# Minibinder edits against a Myxococcota DUF86 domain-containing protein

Target sequence: MGFKEDHPEFQQLVRELMLLRQHNLGFKDGDPQDGLLFFAEAALVCLSLERFVRAVLGADAGEKDTLYNLLQKGVSKGLIRLPWEDQEEGIKKVSAVRNTLLHGNYEQAARDAGCASPAEYFQKQFAGEVESMFKITDHLVKQIDPETGRPRPQEGTRS

Starting binder: DFEEDFLEVLEEISRFFRDLFSDNFGSFDFDDPATLEFLKDFFDIFEDFFDDFFDRVFSGDPEEVLVELLDEFQSKLEEKVDEYLPALSR

Here is the predicted structure of the unmutated complex.
Amino acid sequence: MGFKEDHPEFQQLVRELMLLRQHNLGFKDGDPQDGLLFFAEAALVCLSLERFVRAVLGADAGEKDTLYNLLQKGVSKGLIRLPWEDQEEGIKKVSAVRNTLLHGNYEQAARDAGCASPAEYFQKQFAGEVESMFKITDHLVKQIDPETGRPRPQEGTRS
Amino acid sequence: DFEEDFLEVLEEISRFFRDLFSDNFGSFDFDDPATLEFLKDFFDIFEDFFDDFFDRVFSGDPEEVLVELLDEFQSKLEEKVDEYLPALSR
């Protein structure tokens, strides 16, 4: 039995992430009604990425691992590779969106992004960060052979 | 096909929020502490729904699971909206 038959949520995650990209394309900066839609999509992509990386790690995923821990394990074991040369930088950037949603530290997130306020952060920076999350998730899903759950043969080599 | 059903759930959740806030609150002020606290509570409710959905949908009837979880999710959100309503309707 193959990896995708053992993890049916894997196929659902891939399809949902692609379809959610279409909904996100209509998002306008600063429209409060679209902000809630976008916030729901941000939560979905973060939770979907976490479940995907857990599926790739299998028994190596700790029950209490955060997204940061899961990504770090996946990178260090050569199972995934983020689209940054500095993998630790990539792990931190991807994890920051989840940390903002989880902790509700929106004023700190705004300051870290160079914004004057949470409203500016949600208007100008958050949408771009979430769009990056979709692209990163798609990038990671494409690295994994859906039949084996391991890096595709022409990948898994790094410099 | 639960993949299609899950996307419909997300769209219904988003439309529910848009209708509720458009009808009752005007525009959100993302600098308002009440809005920010509500977003934090929204994430918690949505995370519980997402985890419940994926834990149950593969061991039961997906359509029945979805209907039950949507009703629970909507009830929790309406309760939180009612809790924040005075502050959000300024």

All structures and binding effects here were computed, not measured, and may be mistaken.

## Aspartate 31 to methionine, leucine 36 to lysine

Modelling placed this candidate below the baseline, the starting binder. The binder's loop residue Asp31 had hydrogen-bonded to the backbone of target Ala119, and its Leu36, in helix 2, had rested against target Tyr106 and Pro118. Methionine cannot donate or accept hydrogen bonds as well as a polar side chain, but with no reliable pose the cause stayed uncertain. Neither edit was kept.

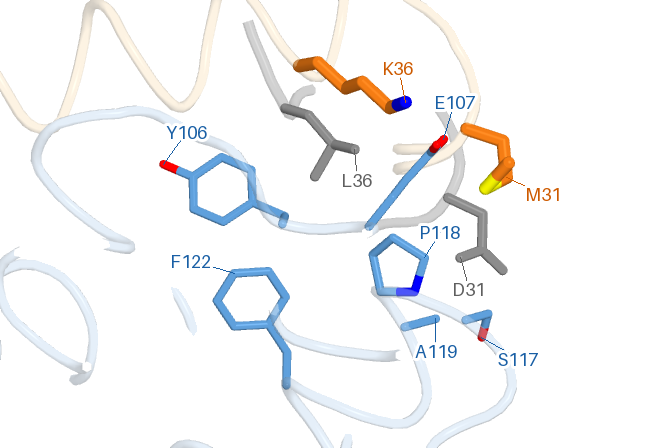
Leucine 36 to lysine and aspartate 31 to methionine near target Tyr106, Pro118 and Ala119, with old side chains gray, new ones orange and target residues blue. Here and below, any dashes link polar atoms that lie close in one sampled model; the text goes by what most predictions agree on, which may be fewer bonds.

## Phenylalanine 25 to arginine

The predicted consequence was stronger binding, and this became the baseline. Neither side chain at this loop position touched the target consistently. Binder Leu39 gained contact with target Leu36, but the contacts offered little explanation.

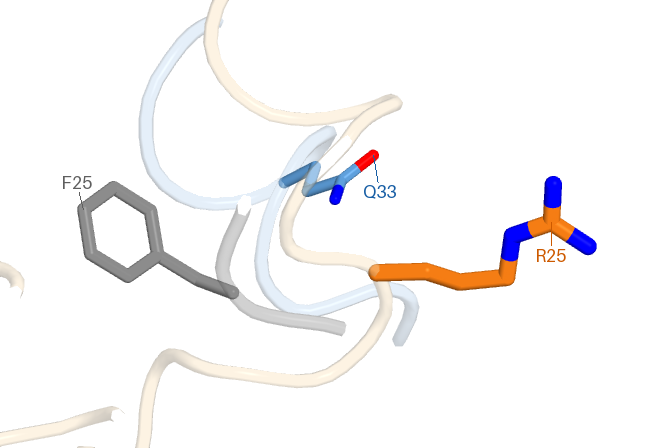
Phenylalanine 25 to arginine, with target Gln33.

## Glutamate 3 to arginine, leucine 10 to isoleucine, aspartate 31 to phenylalanine

Judged against the baseline, these edits greatly diminished predicted binding and were dropped. In binder helix 1, Glu3 had formed a salt bridge with target Arg15, and Leu10 had lain against target Leu20 and Leu44. No dependable pose emerged. Charge repulsion at Arg15 was plausible, as was loss of the binder's Asp31 hydrogen bond.

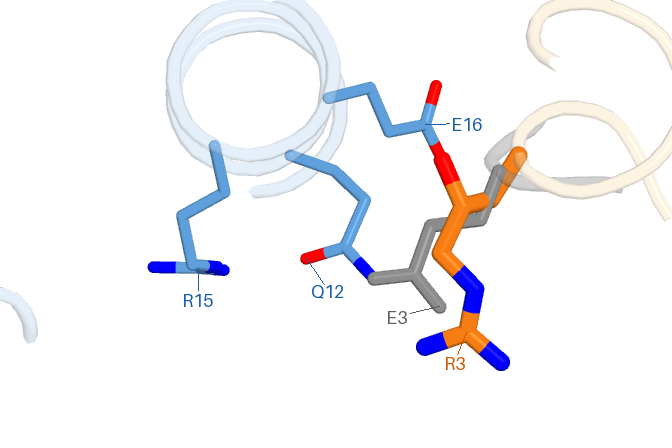
Glutamate 3 to arginine, with target Gln12, Arg15 and Glu16.

## Leucine 7 to arginine, leucine 39 to tryptophan

Predicted affinity fell sharply, and the baseline stood. Binder Leu7 had lacked a persistent contact, whereas Leu39 had nestled among target Leu36, Tyr106 and Phe122. Tryptophan may have been too bulky there, though the candidate could not be placed reliably and the arginine could also have contributed.

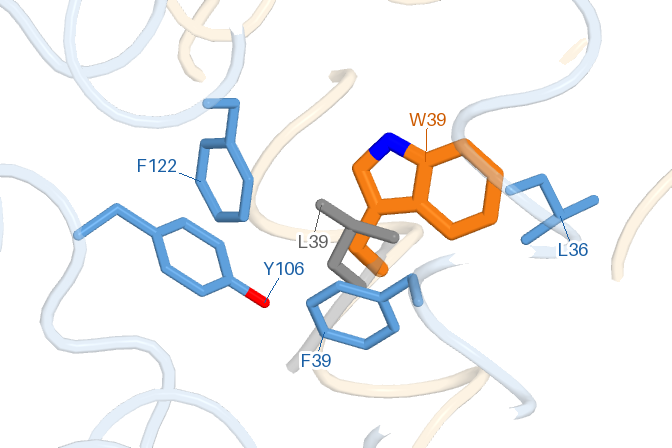
Leucine 39 to tryptophan, with target Leu36, Phe39, Tyr106 and Phe122.

## Glutamate 3 to arginine, aspartate 31 to leucine

Modelling put this pair far below the baseline, and it was discarded. The side chains that had bonded to target Arg15 and Ala119 were again both replaced, and the pose was again unresolved. Leaving binder Leu10 intact was not enough to avoid this.

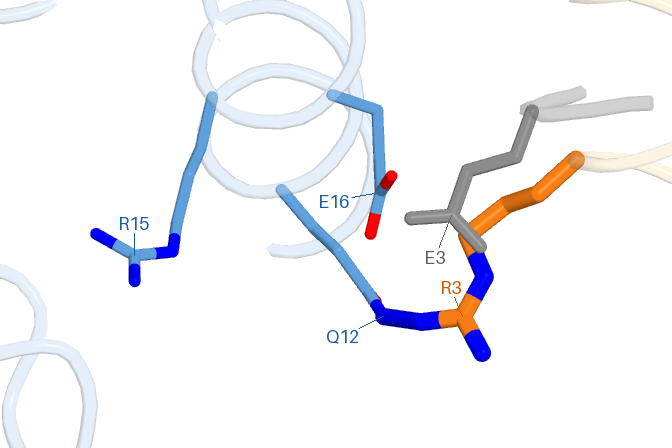
Glutamate 3 to arginine beside target Gln12, Arg15 and Glu16.

## Phenylalanine 6 to tyrosine, leucine 36 to glutamine, phenylalanine 50 to histidine

The computed result was stronger binding, and all three edits entered the baseline. Binder Tyr6 kept phenylalanine's contact with target Glu16, added a hydrogen bond to it and reached target Leu19. In helix 2, binder His50 left target Leu44 for Leu47 and Arg51, and hydrogen-bonded to target Glu16 and Ser48. Binder Gln36 retained target Tyr106 but not Pro118, and binder Asp55 lost its salt bridge to target Arg51.

Polar rings probably suited the charged surface around Glu16, although no edit was tested alone.

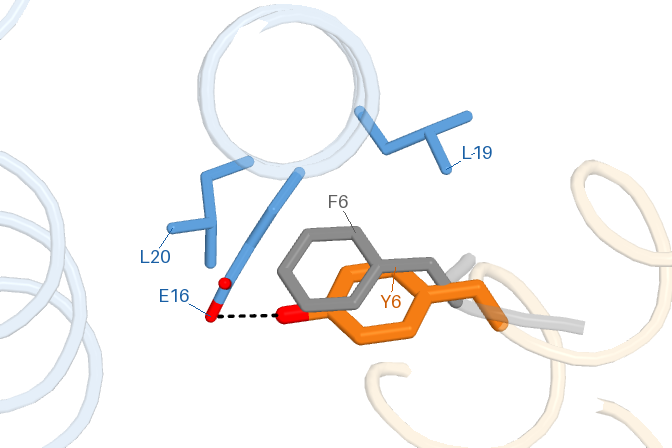
Phenylalanine 6 to tyrosine, with target Glu16, Leu19 and Leu20.

## Phenylalanine 17 to leucine, glycine 26 to aspartate, phenylalanine 54 to leucine

Against the baseline, these edits made essentially no predicted difference and were not kept. Binder residue 17 shifted from target Ala40 to Leu37, and loop residue 26 still made no lasting contact. Binder Phe54 had touched target Glu9, Gln12, Leu13, Glu16 and Arg51, while leucine kept only Leu13 and Arg51. The ring's broad contact with mostly polar residues therefore seemed dispensable.

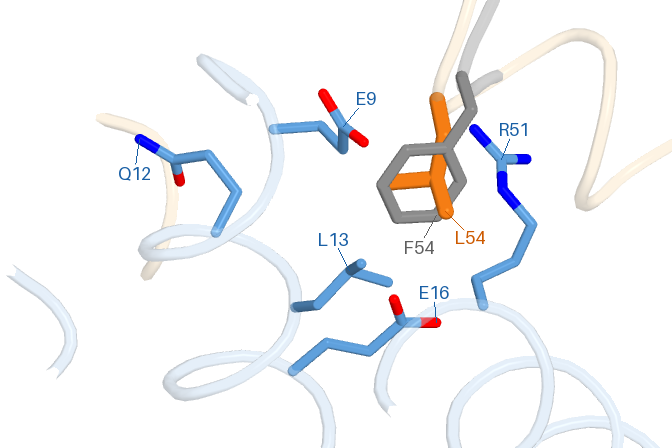
Phenylalanine 54 to leucine, with target Glu9, Gln12, Leu13, Glu16 and Arg51.

## Glutamate 3 to aspartate, phenylalanine 21 to glutamine

Predicted affinity went up, and both edits were carried forward. Binder Asp3 preserved the salt bridge to target Arg15 and the contact with Leu19. In helix 1, binder Phe21 had made no stable contact, but Gln21 hydrogen-bonded to the backbone of target Gln33 and leaned on target Leu36. An amide meeting an available backbone group was the likelier source of the gain.

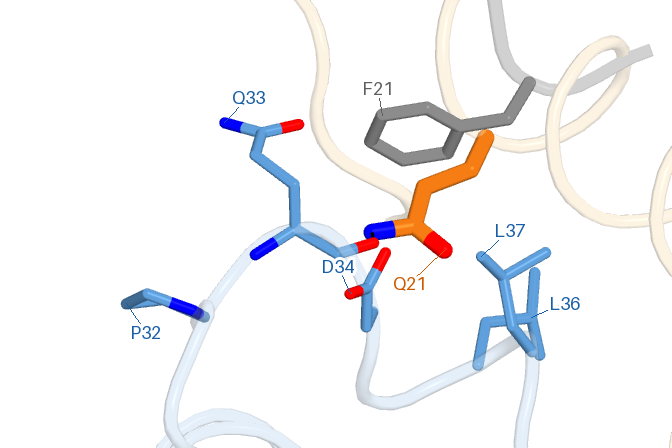
Phenylalanine 21 to glutamine, with target Gln33, Leu36 and Leu37.

## Tyrosine 6 to arginine, glycine 26 to histidine, phenylalanine 53 to tyrosine

The calculation placed this candidate well below the baseline, which stayed. Binder Arg6 formed a salt bridge with target Glu16 but lost tyrosine's contact with target Leu20. Binder Tyr53 only grazed target Gln12 and Glu16, where phenylalanine had packed, and His26 found no regular partner. Binder Lys40 also lost target His103. The new charge pair apparently could not offset the reduced packing.

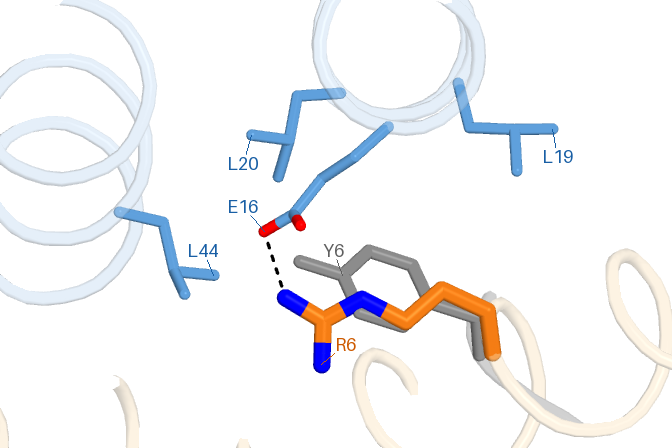
Tyrosine 6 to arginine, with target Glu16, Leu19 and Leu20.

## Leucine 88 to glutamine

The expected consequence was roughly unchanged binding, and the edit was left out. Neither side chain at this helix 3 position engaged the target. Binder Gln21 lost its hydrogen bond to target Gln33 in this model, a caution against relying on that bond alone.

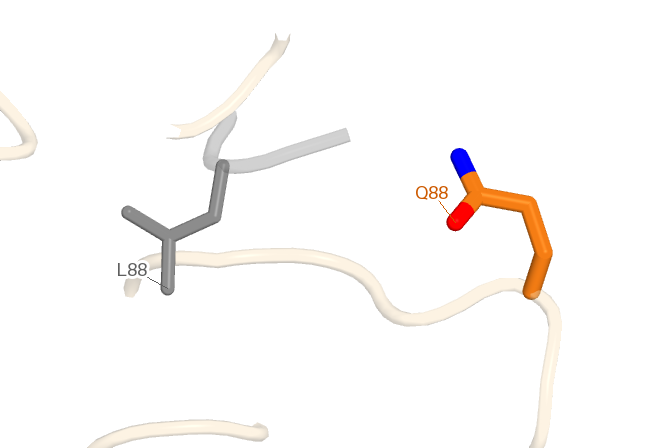
Leucine 88 to glutamine, with no target residue close enough to draw.

## Phenylalanine 54 to serine, valine 57 to isoleucine

Compared with the baseline, this pair improved predicted binding and was adopted. At the end of helix 2, binder Ser54 gave up the ring's wide contacts but stayed against target Arg51 and hydrogen-bonded to it. Binder residue 57 made no sustained contact before or after. A small hydroxyl group may have suited this polar patch better than phenylalanine or leucine, though serine was never tried alone.

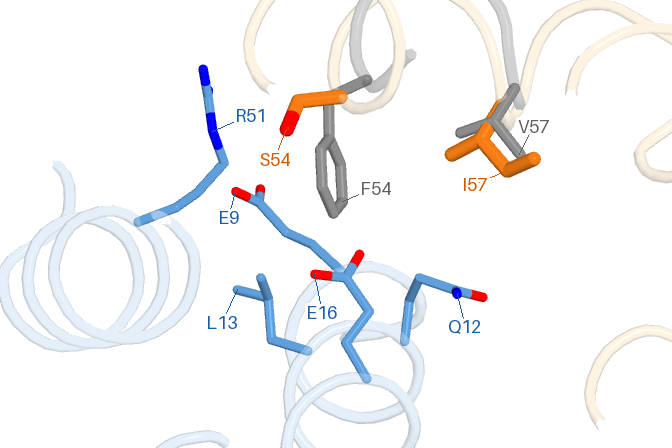
Phenylalanine 54 to serine and valine 57 to isoleucine, with target Glu9, Glu16 and Arg51.

## Glutamine 21 to leucine

Predicted affinity dropped steeply, so glutamine stayed. Binder Leu21 still touched target Gln33 and Leu36 but could not make glutamine's hydrogen bonds to their backbone. Neighbouring binder Leu20 also lost target Leu36. This single edit suggested that the site needed a polar group as well as a fitting shape.

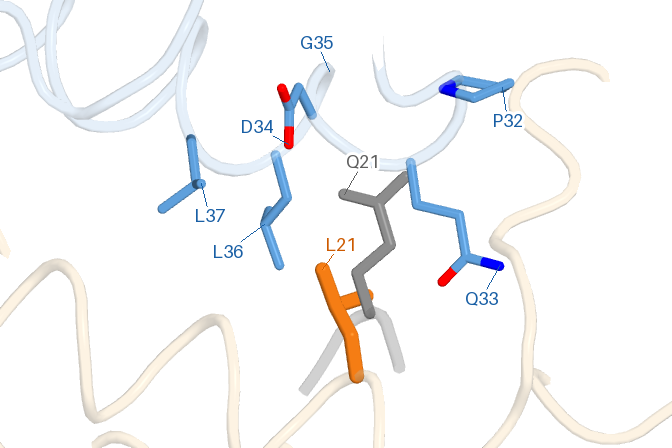
Glutamine 21 to leucine, with target Gln33, Gly35 and Leu36.

## Glutamine 21 to methionine, lysine 40 to tyrosine, glutamate 47 to tyrosine

Modelling ranked this candidate far beneath the baseline, and it was set aside. Binder Met21 touched target Leu36 without the backbone hydrogen bonds. Binder Tyr47 kept target Leu47 but forfeited glutamate's salt bridge to Arg98. Binder Tyr40 retained lysine's contact with target His103 and added Leu102 and a backbone hydrogen bond with Tyr106. The polar losses probably outweighed those additions.

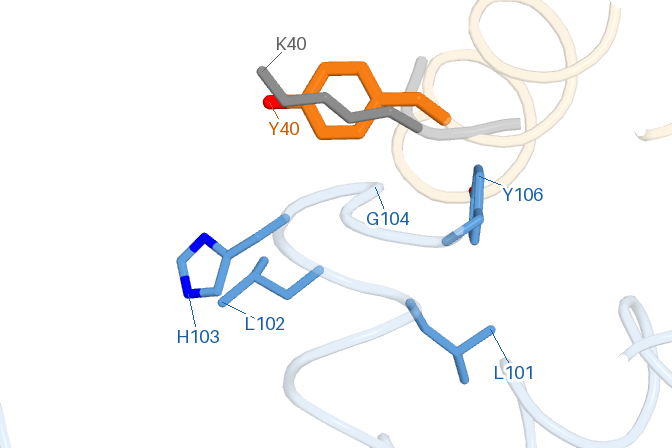
Lysine 40 to tyrosine, with target Leu102, His103 and Tyr106.

## Phenylalanine 46 to isoleucine

The predicted effect was weaker binding, and phenylalanine was retained. From the middle of helix 2, binder Phe46 had covered target Phe39, Ala40, Ala43 and Leu44. Isoleucine no longer reached Phe39, and other binder contacts rearranged. The smaller, branched side chain probably filled this hydrophobic surface less well.

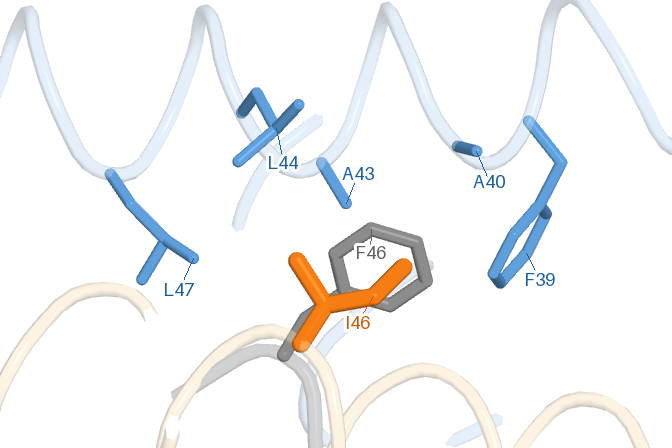
Phenylalanine 46 to isoleucine, with target Phe39, Ala40, Ala43 and Leu44.

## Lysine 40 to glutamine, phenylalanine 53 to threonine

Relative to the baseline, these edits greatly reduced predicted binding and were not kept. Binder Gln40 traded contact with target His103 for hydrogen bonds to Tyr106 and the backbone of Leu102 and Gly104. Binder Thr53 scarcely reached target Glu16, where phenylalanine had rested. Binder Leu39 and Phe46 also lost target Phe122 and Phe39, respectively. The added hydrogen bonds apparently did not compensate for lost packing.

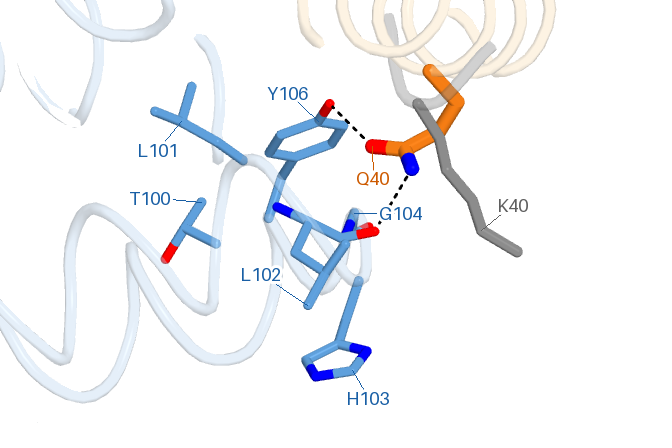
Lysine 40 to glutamine, with target Leu102, His103, Gly104 and Tyr106.

## The final design and what the predictions favored

The best design was the candidate that introduced serine 54 and isoleucine 57. It also carried Asp3, Tyr6, Gln21, Arg25, Gln36 and His50, had a confidently modelled interface, and was predicted to bind far better than the start.

Final binder: DFDEDYLEVLEEISRFFRDLQSDNRGSFDFDDPATQEFLKDFFDIFEDFHDDFSDRIFSGDPEEVLVELLDEFQSKLEEKVDEYLPALSR

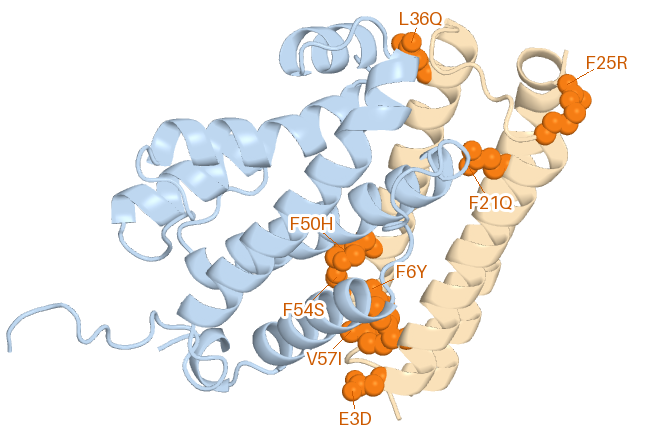
The whole final complex, with the target pale blue, the binder pale orange and side chains that differ from the start as orange spheres.

The predictions favored a hydrophobic centre. Binder Leu39, Phe42, Phe43 and Phe46 covered the target surface around Phe39, Ala43, Leu44, Leu101 and Phe122, with the full ring preferred at 46. Binder Leu7 and Leu10 met target Leu19 and Leu20.

Around that centre, they favored matched polar groups. These were acids at binder positions 3, 47 and 51 facing target Arg15, Arg98 and Arg51, polar rings at 6 and 50 near target Glu16, and serine at 54 beside target Arg51. Binder Gln21 and Asp31 bonded to the target backbone, and glutamine at 21 had the support of a single-edit comparison.

The predictions argued against hydrophobic replacements at binder position 21 and a smaller, branched residue at 46. Less certainly, because the edits came in groups, they disfavored hydrophobic residues at 31, arginine at 3 or 6, tryptophan at 39, and replacing Lys40, Glu47 or Phe53. New polar contacts tended not to pay off when established packing was lost elsewhere in the hydrophobic centre.